Biochemist: This site on the minor tail protein mixes acidic side chains with exposed hydrophobic groups and loop backbone. How does an antibody cover the greasy parts without stranding polar groups that give up their water?

The target: MKFSGDYLYRARVVAYPEGSHHDVDYGGEIHTEPVPGWRPPGWRPEGNYIDIMNTDEFVWPVTNQVYASRTTAKKRADLLESFGATAVVERSSRIEWPEEAAS

The starting Fv: VH: QVQLQESGGGLVNLGGSMTLSCVASGFTFSTYLMSWVRQTPEKTLELVAAINRSGKFTYYPDTLKGRVTISRDNAKKTLYLQMSSLNFEDTALYYCARALSWHSPMDYWGQGTTVTVSS VL: DIELTQSPPSLPVSLGDQVSISCRSSQSLDHEDVEIQLHWYLQKPGQSPKLVIYKVPYRFSGVPDRFSGSGSGTDFTLKISRVAAEDLGLYFCSQNMGKSFTFGSGTKLEIK

Predicted complex (target, then binder):
Amino acid sequence: MKFSGDYLYRARVVAYPEGSHHDVDYGGEIHTEPVPGWRPPGWRPEGNYIDIMNTDEFVWPVTNQVYASRTTAKKRADLLESFGATAVVERSSRIEWPEEAAS
Amino acid sequence: QVQLQESGGGLVNLGGSMTLSCVASGFTFSTYLMSWVRQTPEKTLELVAAINRSGKFTYYPDTLKGRVTISRDNAKKTLYLQMSSLNFEDTALYYCARALSWHSPMDYWGQGTTVTVSS
Amino acid sequence: DIELTQSPPSLPVSLGDQVSISCRSSQSLDHEDVEIQLHWYLQKPGQSPKLVIYKVPYRFSGVPDRFSGSGSGTDFTLKISRVAAEDLGLYFCSQNMGKSFTFGSGTKLEIK
């Protein structure tokens, strides 16, 4: 991945829809996970979703990717909001590159 | 305490059929994806079949399609595997395993049941 | 199918050693819509596989912090900083991106 700007961007979910998640015990550690079978109202797998995702169930888009473009992160946040989440775009601190040596 | 107990293994004839069962306890069986994974004598692991929590969606490797059927009975908390046209390469230790979903690890495996194909 | 190749296939060690096990996938496991599904299992002699690392780099509950998983794309590493007797056995990586669940070729961790 090539990063050409001074910042990285990500989508972060501020809130998921009520009832969409529950706590699950992963061997003594509590994690918040999607409720099995939950889907946004009216959602159904369309196009090649089943081929890509290997399931007919709703899967929330990932939120742990970083992007070089604010526009790309915004598209991810908008996608999350189309499913009922509240999301924001976050910007990293400034990326600092080592100074190029004079050669 | 999560338990998965496989049964139905044993000696089977070349070209024969088998039915394996896995009885679950200690968790809400109906909310988990279930799978059968086999371990060959060479210790290689291979997914044999998987089935989502409702039983609506199943997966089989291309090499096993047509002779393998996975099914589940959520009321009995039991997972099943039917295989036909058995060959020597089907000799393995067969595990059942659970996962929260298609995109989750197999976090509990049973003890396995051994199937040996002989002539 | 996505093939996973582990190296080395056998790793003789002394207790207390630091070791690394490699898992390489035939395709990138990075995905826009799916959390990475690269997991590590330990199968001790006579036992079924047990989850060690899930969705790299997360440790499963009860797994000591001497275990760490790392990597992305096609290259993944399991490190054990101070091998203990209970760490000996057969290690598998696995992936379940998309339509397939596949397992690595295996790495046997054993005493010299």

Structural biologist: The structures and outcomes here come from a computational model, so they are plausible but unmeasured. Numbering is sequential along each chain, and antibody residues carry VH or VL. Initially, VH Arg53, VH Lys56 and VL Lys99 pair with target Glu57, Asp56 and Asp51, respectively, while both chains lean on target Tyr26.

Biochemist: How does VH T31D + VH D107Y + VL G98L affect the favourability of binding?

Structural biologist: It is predicted to rise sharply, making this mutant the incumbent, the design we build on. Glancing contacts become real packing: VH Asp31 against target Pro36, VH Tyr107 against target Tyr26, and VL Leu98 against target Ile52. Extra buried nonpolar surface probably helps, though no change can be credited alone.

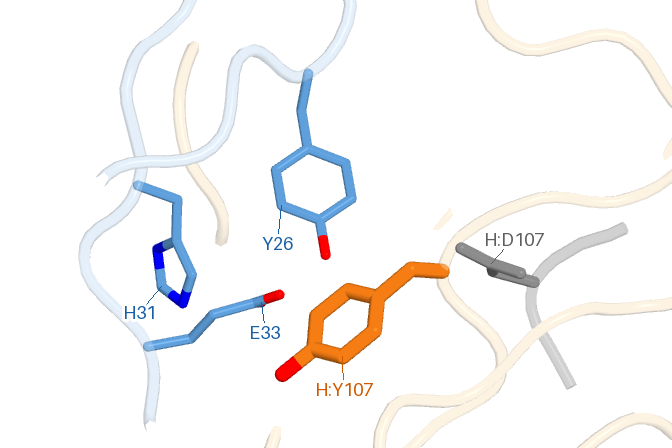
VH D107Y, with the old side chain gray, the new one orange, and target Tyr26, His31 and Glu33 blue. Here and below, any dashes link polar atoms that lie close in one sampled model; the discussion ignores those that don't recur across predictions.

Biochemist: Is VH D31E + VH R98Y + VL Y54D predicted to bind more strongly?

Structural biologist: No, it appears to bind far more weakly. In the incumbent, VH Asp31 meets target Pro36, VH Arg98 hydrogen-bonds to target Tyr26, and VL Tyr54 rests on target His31. The mutant cannot be placed reliably, so its contacts are unknown.

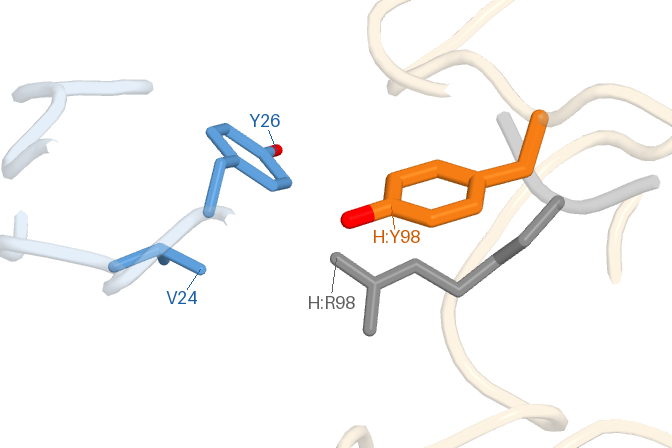
VH R98Y with target Val24 and Tyr26.

Biochemist: Briefly, what does VL K99I do to binding?

Structural biologist: It leaves predicted binding as is, so lysine stays. Isoleucine still touches target Asn54 but surrenders the salt bridge and backbone hydrogen bond to target Asp51. Gains elsewhere, including a bridge from VL Asp33 to target Arg76, may compensate.

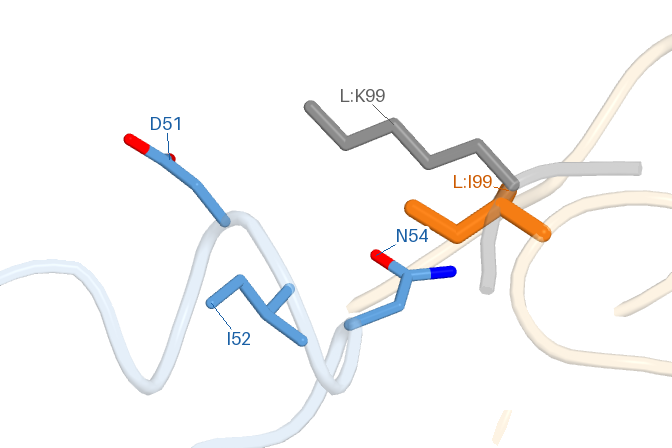
VL K99I with target Asp51, Ile52 and Asn54.

Biochemist: Is VL Y54L tighter or looser than the incumbent?

Structural biologist: Looser, as modelled. Tyrosine lies against target His31, whereas leucine finds no lasting partner, and the salt bridge from VL Lys99 also goes. This framework position may need the ring's reach and flat face.

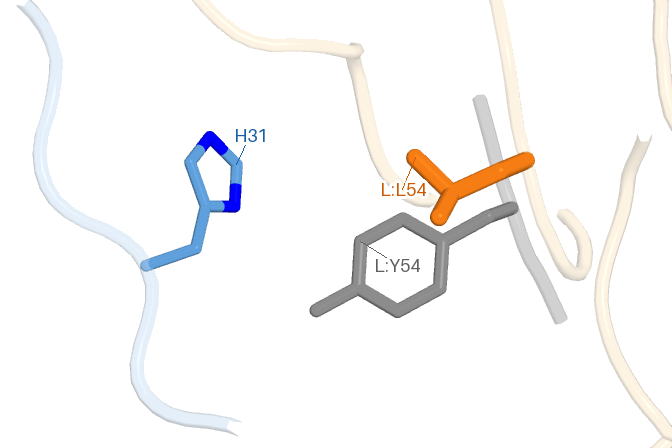
VL Y54L with target His31.

Biochemist: Does VH W102Y + VH Y108M + VL E32D + VL Y58W make association less stable?

Structural biologist: Yes, computed stability falls. VH Met108 loses tyrosine's packing on target Tyr26 and its hydrogen bond to the backbone of target Asp25, a possible cause. VH Tyr102 still covers target Asn54, VL Asp32 gains a hydrogen bond from its backbone to target Arg76, and VL Trp58 makes no sustained contact.

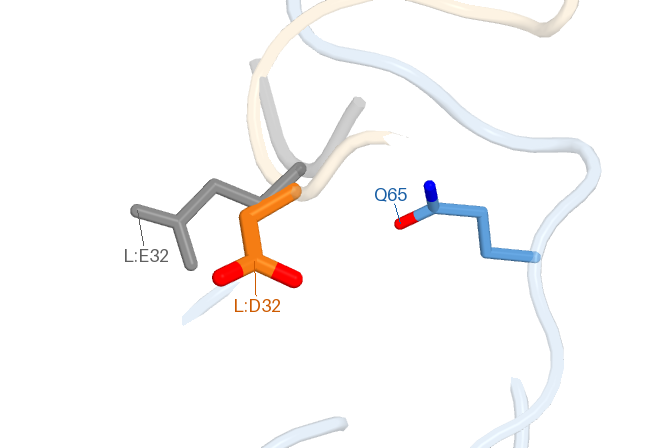
VL E32D with target Gln65.

Biochemist: What happens to binding favourability with VH L100F + VH Y108F + VL V56Q + VL S61D?

Structural biologist: It drops steeply in the prediction. VL Asp61 bonds to the backbone of target Glu29 but brings like charges together, and VH Phe108 loses tyrosine's contacts. Either could hurt. VH Phe100 trades target Glu33, Pro34 and Pro36 for Val24 and Tyr26, while VL position 56 remains disengaged.

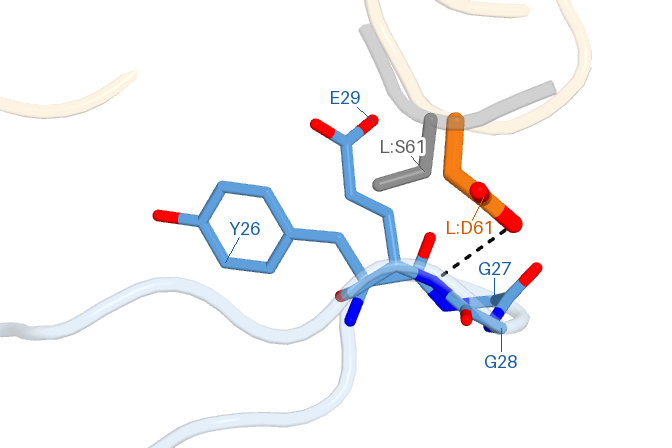
VL S61D with target Tyr26 through Glu29, the old binder laid onto the new pose.

Biochemist: Is stronger binding expected from VH R53H + VH L100M + VH W102N + VL L98H?

Structural biologist: No, it is expected to be weaker. VH His53 reduces the salt bridge with target Glu57 to a hydrogen bond, VH Met100 keeps only target Glu33, and VL His98 lets go of target Ile52. VH Asn102 bonds to the backbone of target Met53 and Asn54, apparently without repaying those losses.

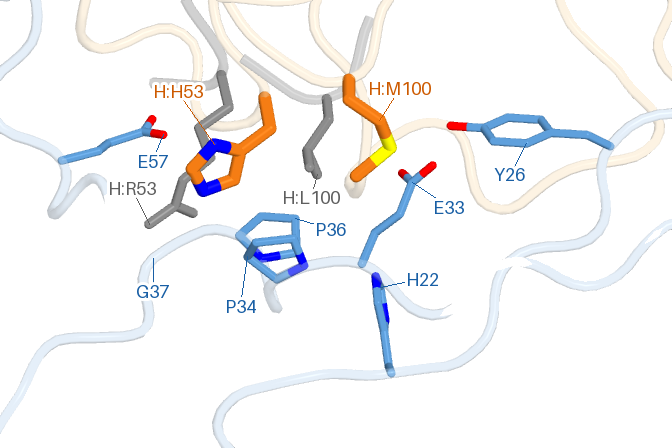
VH L100M + VH R53H with target residues including Glu33, Pro34, Pro36 and Glu57.

Biochemist: How does VH N52D alter binding?

Structural biologist: It boosts predicted binding and becomes the incumbent. Neither side chain steadily touches the target, so direct contacts don't explain it. Elsewhere, VH Thr58 gains a backbone hydrogen bond to target Asn54, and VL Ser61 bonds to the backbone of target Tyr26 and Gly27, though some packing is lost.

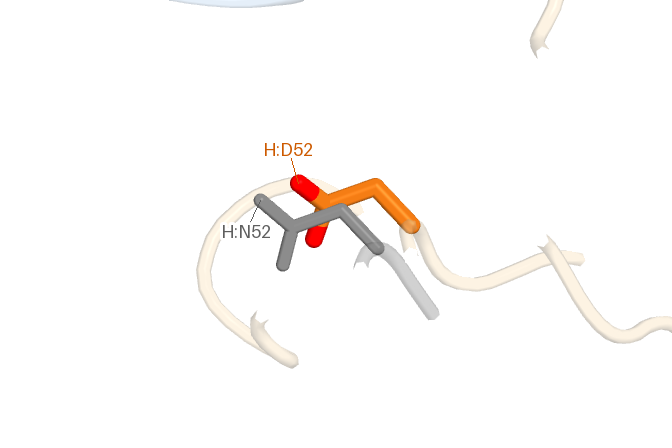
VH N52D, with no target residue near enough to draw.

Biochemist: Against that incumbent, is VH F57Y tighter or looser?

Structural biologist: Neither; computed affinity is about equal, and the change is not kept. Both rings lie across target Ile50, Asn54, Thr55 and Asp56, and the hydroxyl adds no contact here.

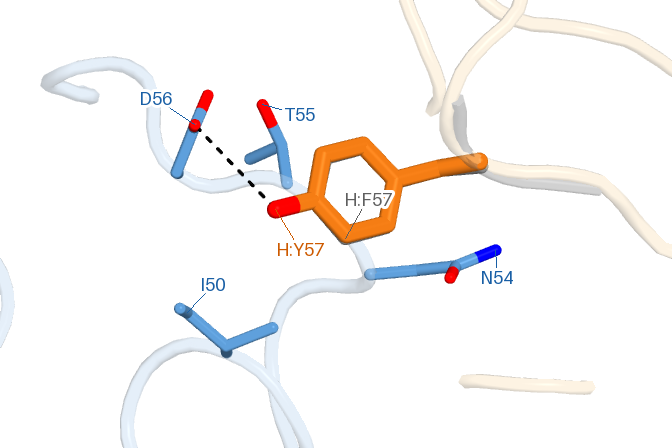
VH F57Y with target Ile50 and Asn54 through Asp56.

Biochemist: Does VL Y58N destabilise the association?

Structural biologist: No, modelled stability is about the same, and the incumbent stands. Neither residue holds on to the target, which may explain the tolerance.

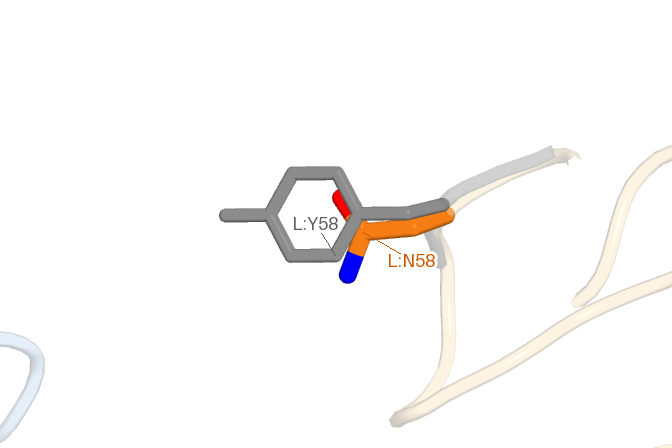
VL Y58N, with no target residue close enough to show.

Biochemist: How does binding favourability respond to VH R53L + VH T58L + VL S61Y + VL K99H?

Structural biologist: It is predicted to fall a long way. VH Leu53 touches target Glu57 but cannot pair with its charge, and VH Leu58 loses the backbone bond to target Asn54. VL Tyr61 packs against target Tyr26 and Glu29 without serine's hydrogen bonds, while VL His99 keeps the bond to target Asp51's backbone. Packing seems a poor substitute for the lost polar contacts.

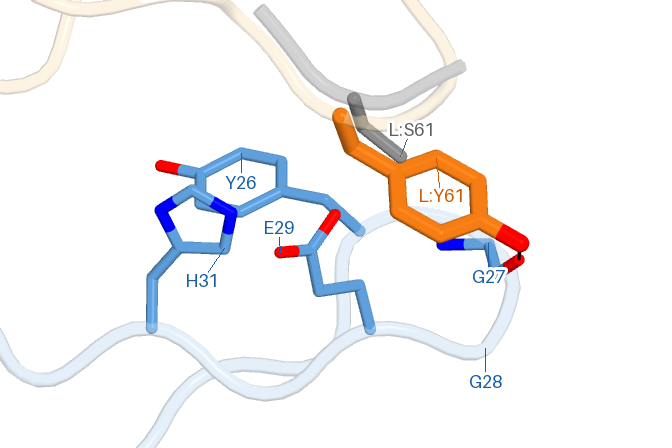
VL S61Y with target Tyr26 through Glu29 and His31.

Biochemist: Is VL V34Q predicted to bind more strongly?

Structural biologist: No, the prediction is much weaker binding. Valine only grazes target Met53 and Val62, and glutamine grazes target Val62 and Gln65. VL Phe60 also leaves target His31. An amide may be costly to desolvate beside nonpolar groups, but such light contacts hardly explain so large a drop.

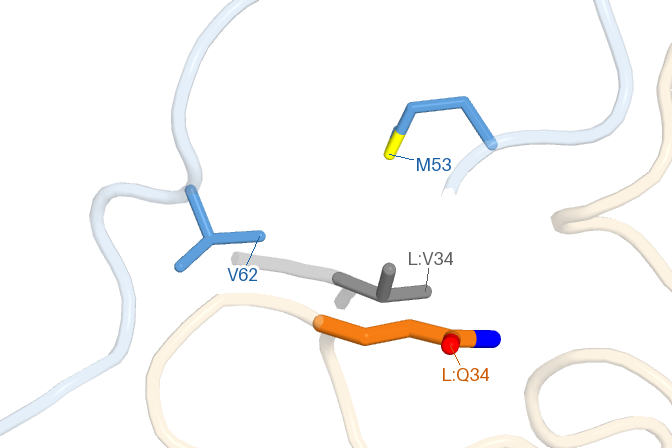
VL V34Q with target Met53 and Val62.

Biochemist: Sum up what VH L100I + VH Y108L + VL Y54T does to binding.

Structural biologist: It severely erodes computed binding. VH Leu108 loses target Tyr26 and VL Thr54 loses target His31, although VH Ile100 keeps target Glu33 and adds Tyr26. Removing the rings is a plausible cause, consistent with VL Y54L.

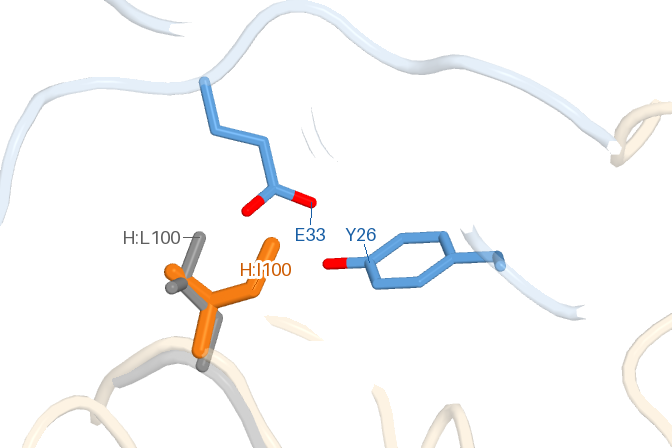
VH L100I with target Tyr26 and Glu33.

Biochemist: Is VH Y32Q + VH F57Y + VL D33Y + VL V34L a tighter or looser binder than the incumbent?

Structural biologist: Tighter, by prediction, and it takes over. VL Tyr33 gives up aspartate's salt bridge with target Arg76 to lie along target Val59, Trp60 and Pro61, hydrogen-bonding to the backbone of Val59 and, through its own backbone, to that of Val62. VH Tyr57 now bonds to target Asp56. VL Leu34 only brushes the target, and VH Gln32 loses a faint contact. VL Tyr33 is a tempting explanation, but its effect is not isolated.

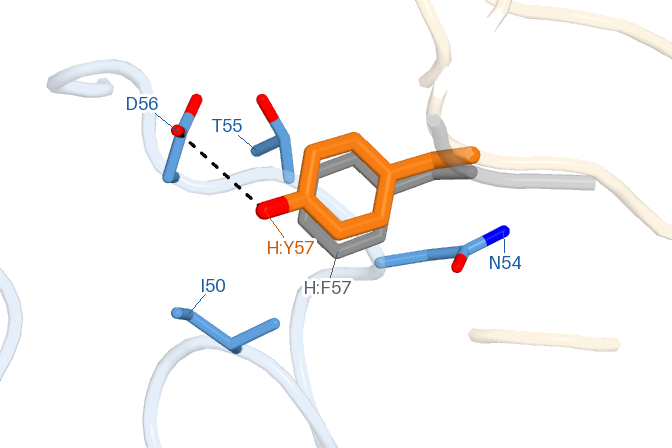
VH F57Y with target Ile50, Asn54, Thr55 and Asp56.

Biochemist: Does VH Y57K + VH L100Y + VL F60Y make association less stable?

Structural biologist: Yes, far less stable in the model. In the incumbent, VH Tyr57 covers target Ile50 and Asn54 through Asp56, while VH Leu100 and VL Phe60 both meet target Tyr26. Disturbing that packing may be the cause, but the mutant's placement is too uncertain to tell.

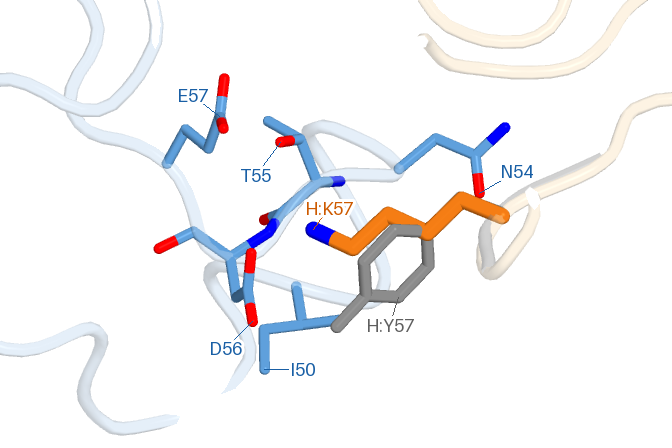
VH Y57K with target Ile50 and Asn54 through Glu57, the mutant laid onto the earlier design's pose.

Biochemist: Which design comes out best?

Structural biologist: The one carrying VH T31D + Y32Q + N52D + F57Y + D107Y and VL D33Y + V34L + G98L. It is predicted to bind far better than the start, with a confidently modelled interface.

Its sequence: VH: QVQLQESGGGLVNLGGSMTLSCVASGFTFSDQLMSWVRQTPEKTLELVAAIDRSGKYTYYPDTLKGRVTISRDNAKKTLYLQMSSLNFEDTALYYCARALSWHSPMYYWGQGTTVTVSS VL: DIELTQSPPSLPVSLGDQVSISCRSSQSLDHEYLEIQLHWYLQKPGQSPKLVIYKVPYRFSGVPDRFSGSGSGTDFTLKISRVAAEDLGLYFCSQNMLKSFTFGSGTKLEIK

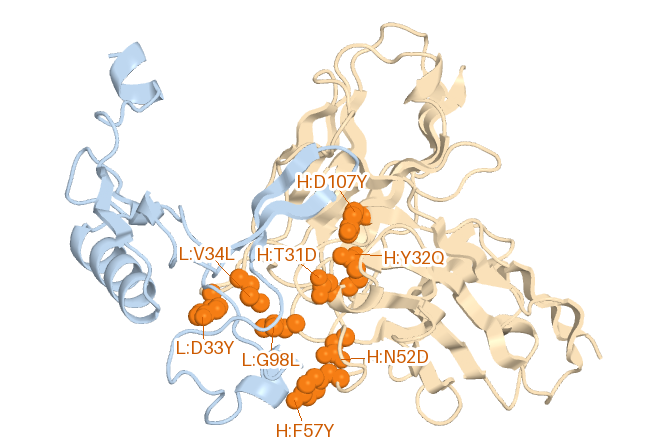
The final complex, target pale blue and binder pale orange, with side chains that differ from the start as orange spheres.

Biochemist: So what does this target want?

Structural biologist: The predictions favour aromatic and aliphatic cover around target Tyr26, from VH Leu100, VH Tyr107, VL Tyr54 and VL Phe60. They also favour designs with VL Leu98 on target Ile52, VL Tyr33 along target Val59 to Val62, and phenylalanine or tyrosine at VH 57. VH Arg53 and VH Lys56 answer the acidic loop, although VL Lys99's charge appears dispensable. Small, polar VL Ser61 reaches the target backbone, and VH Asp52 seems to help indirectly.

The clearest things to avoid are leucine at VL 54 and glutamine at VL 34. More tentatively, since the changes come in groups, the predictions discourage placing an acid beside target Glu29 or replacing VH Arg53 or VH Tyr108, even though that tyrosine's contact is absent from the final complex.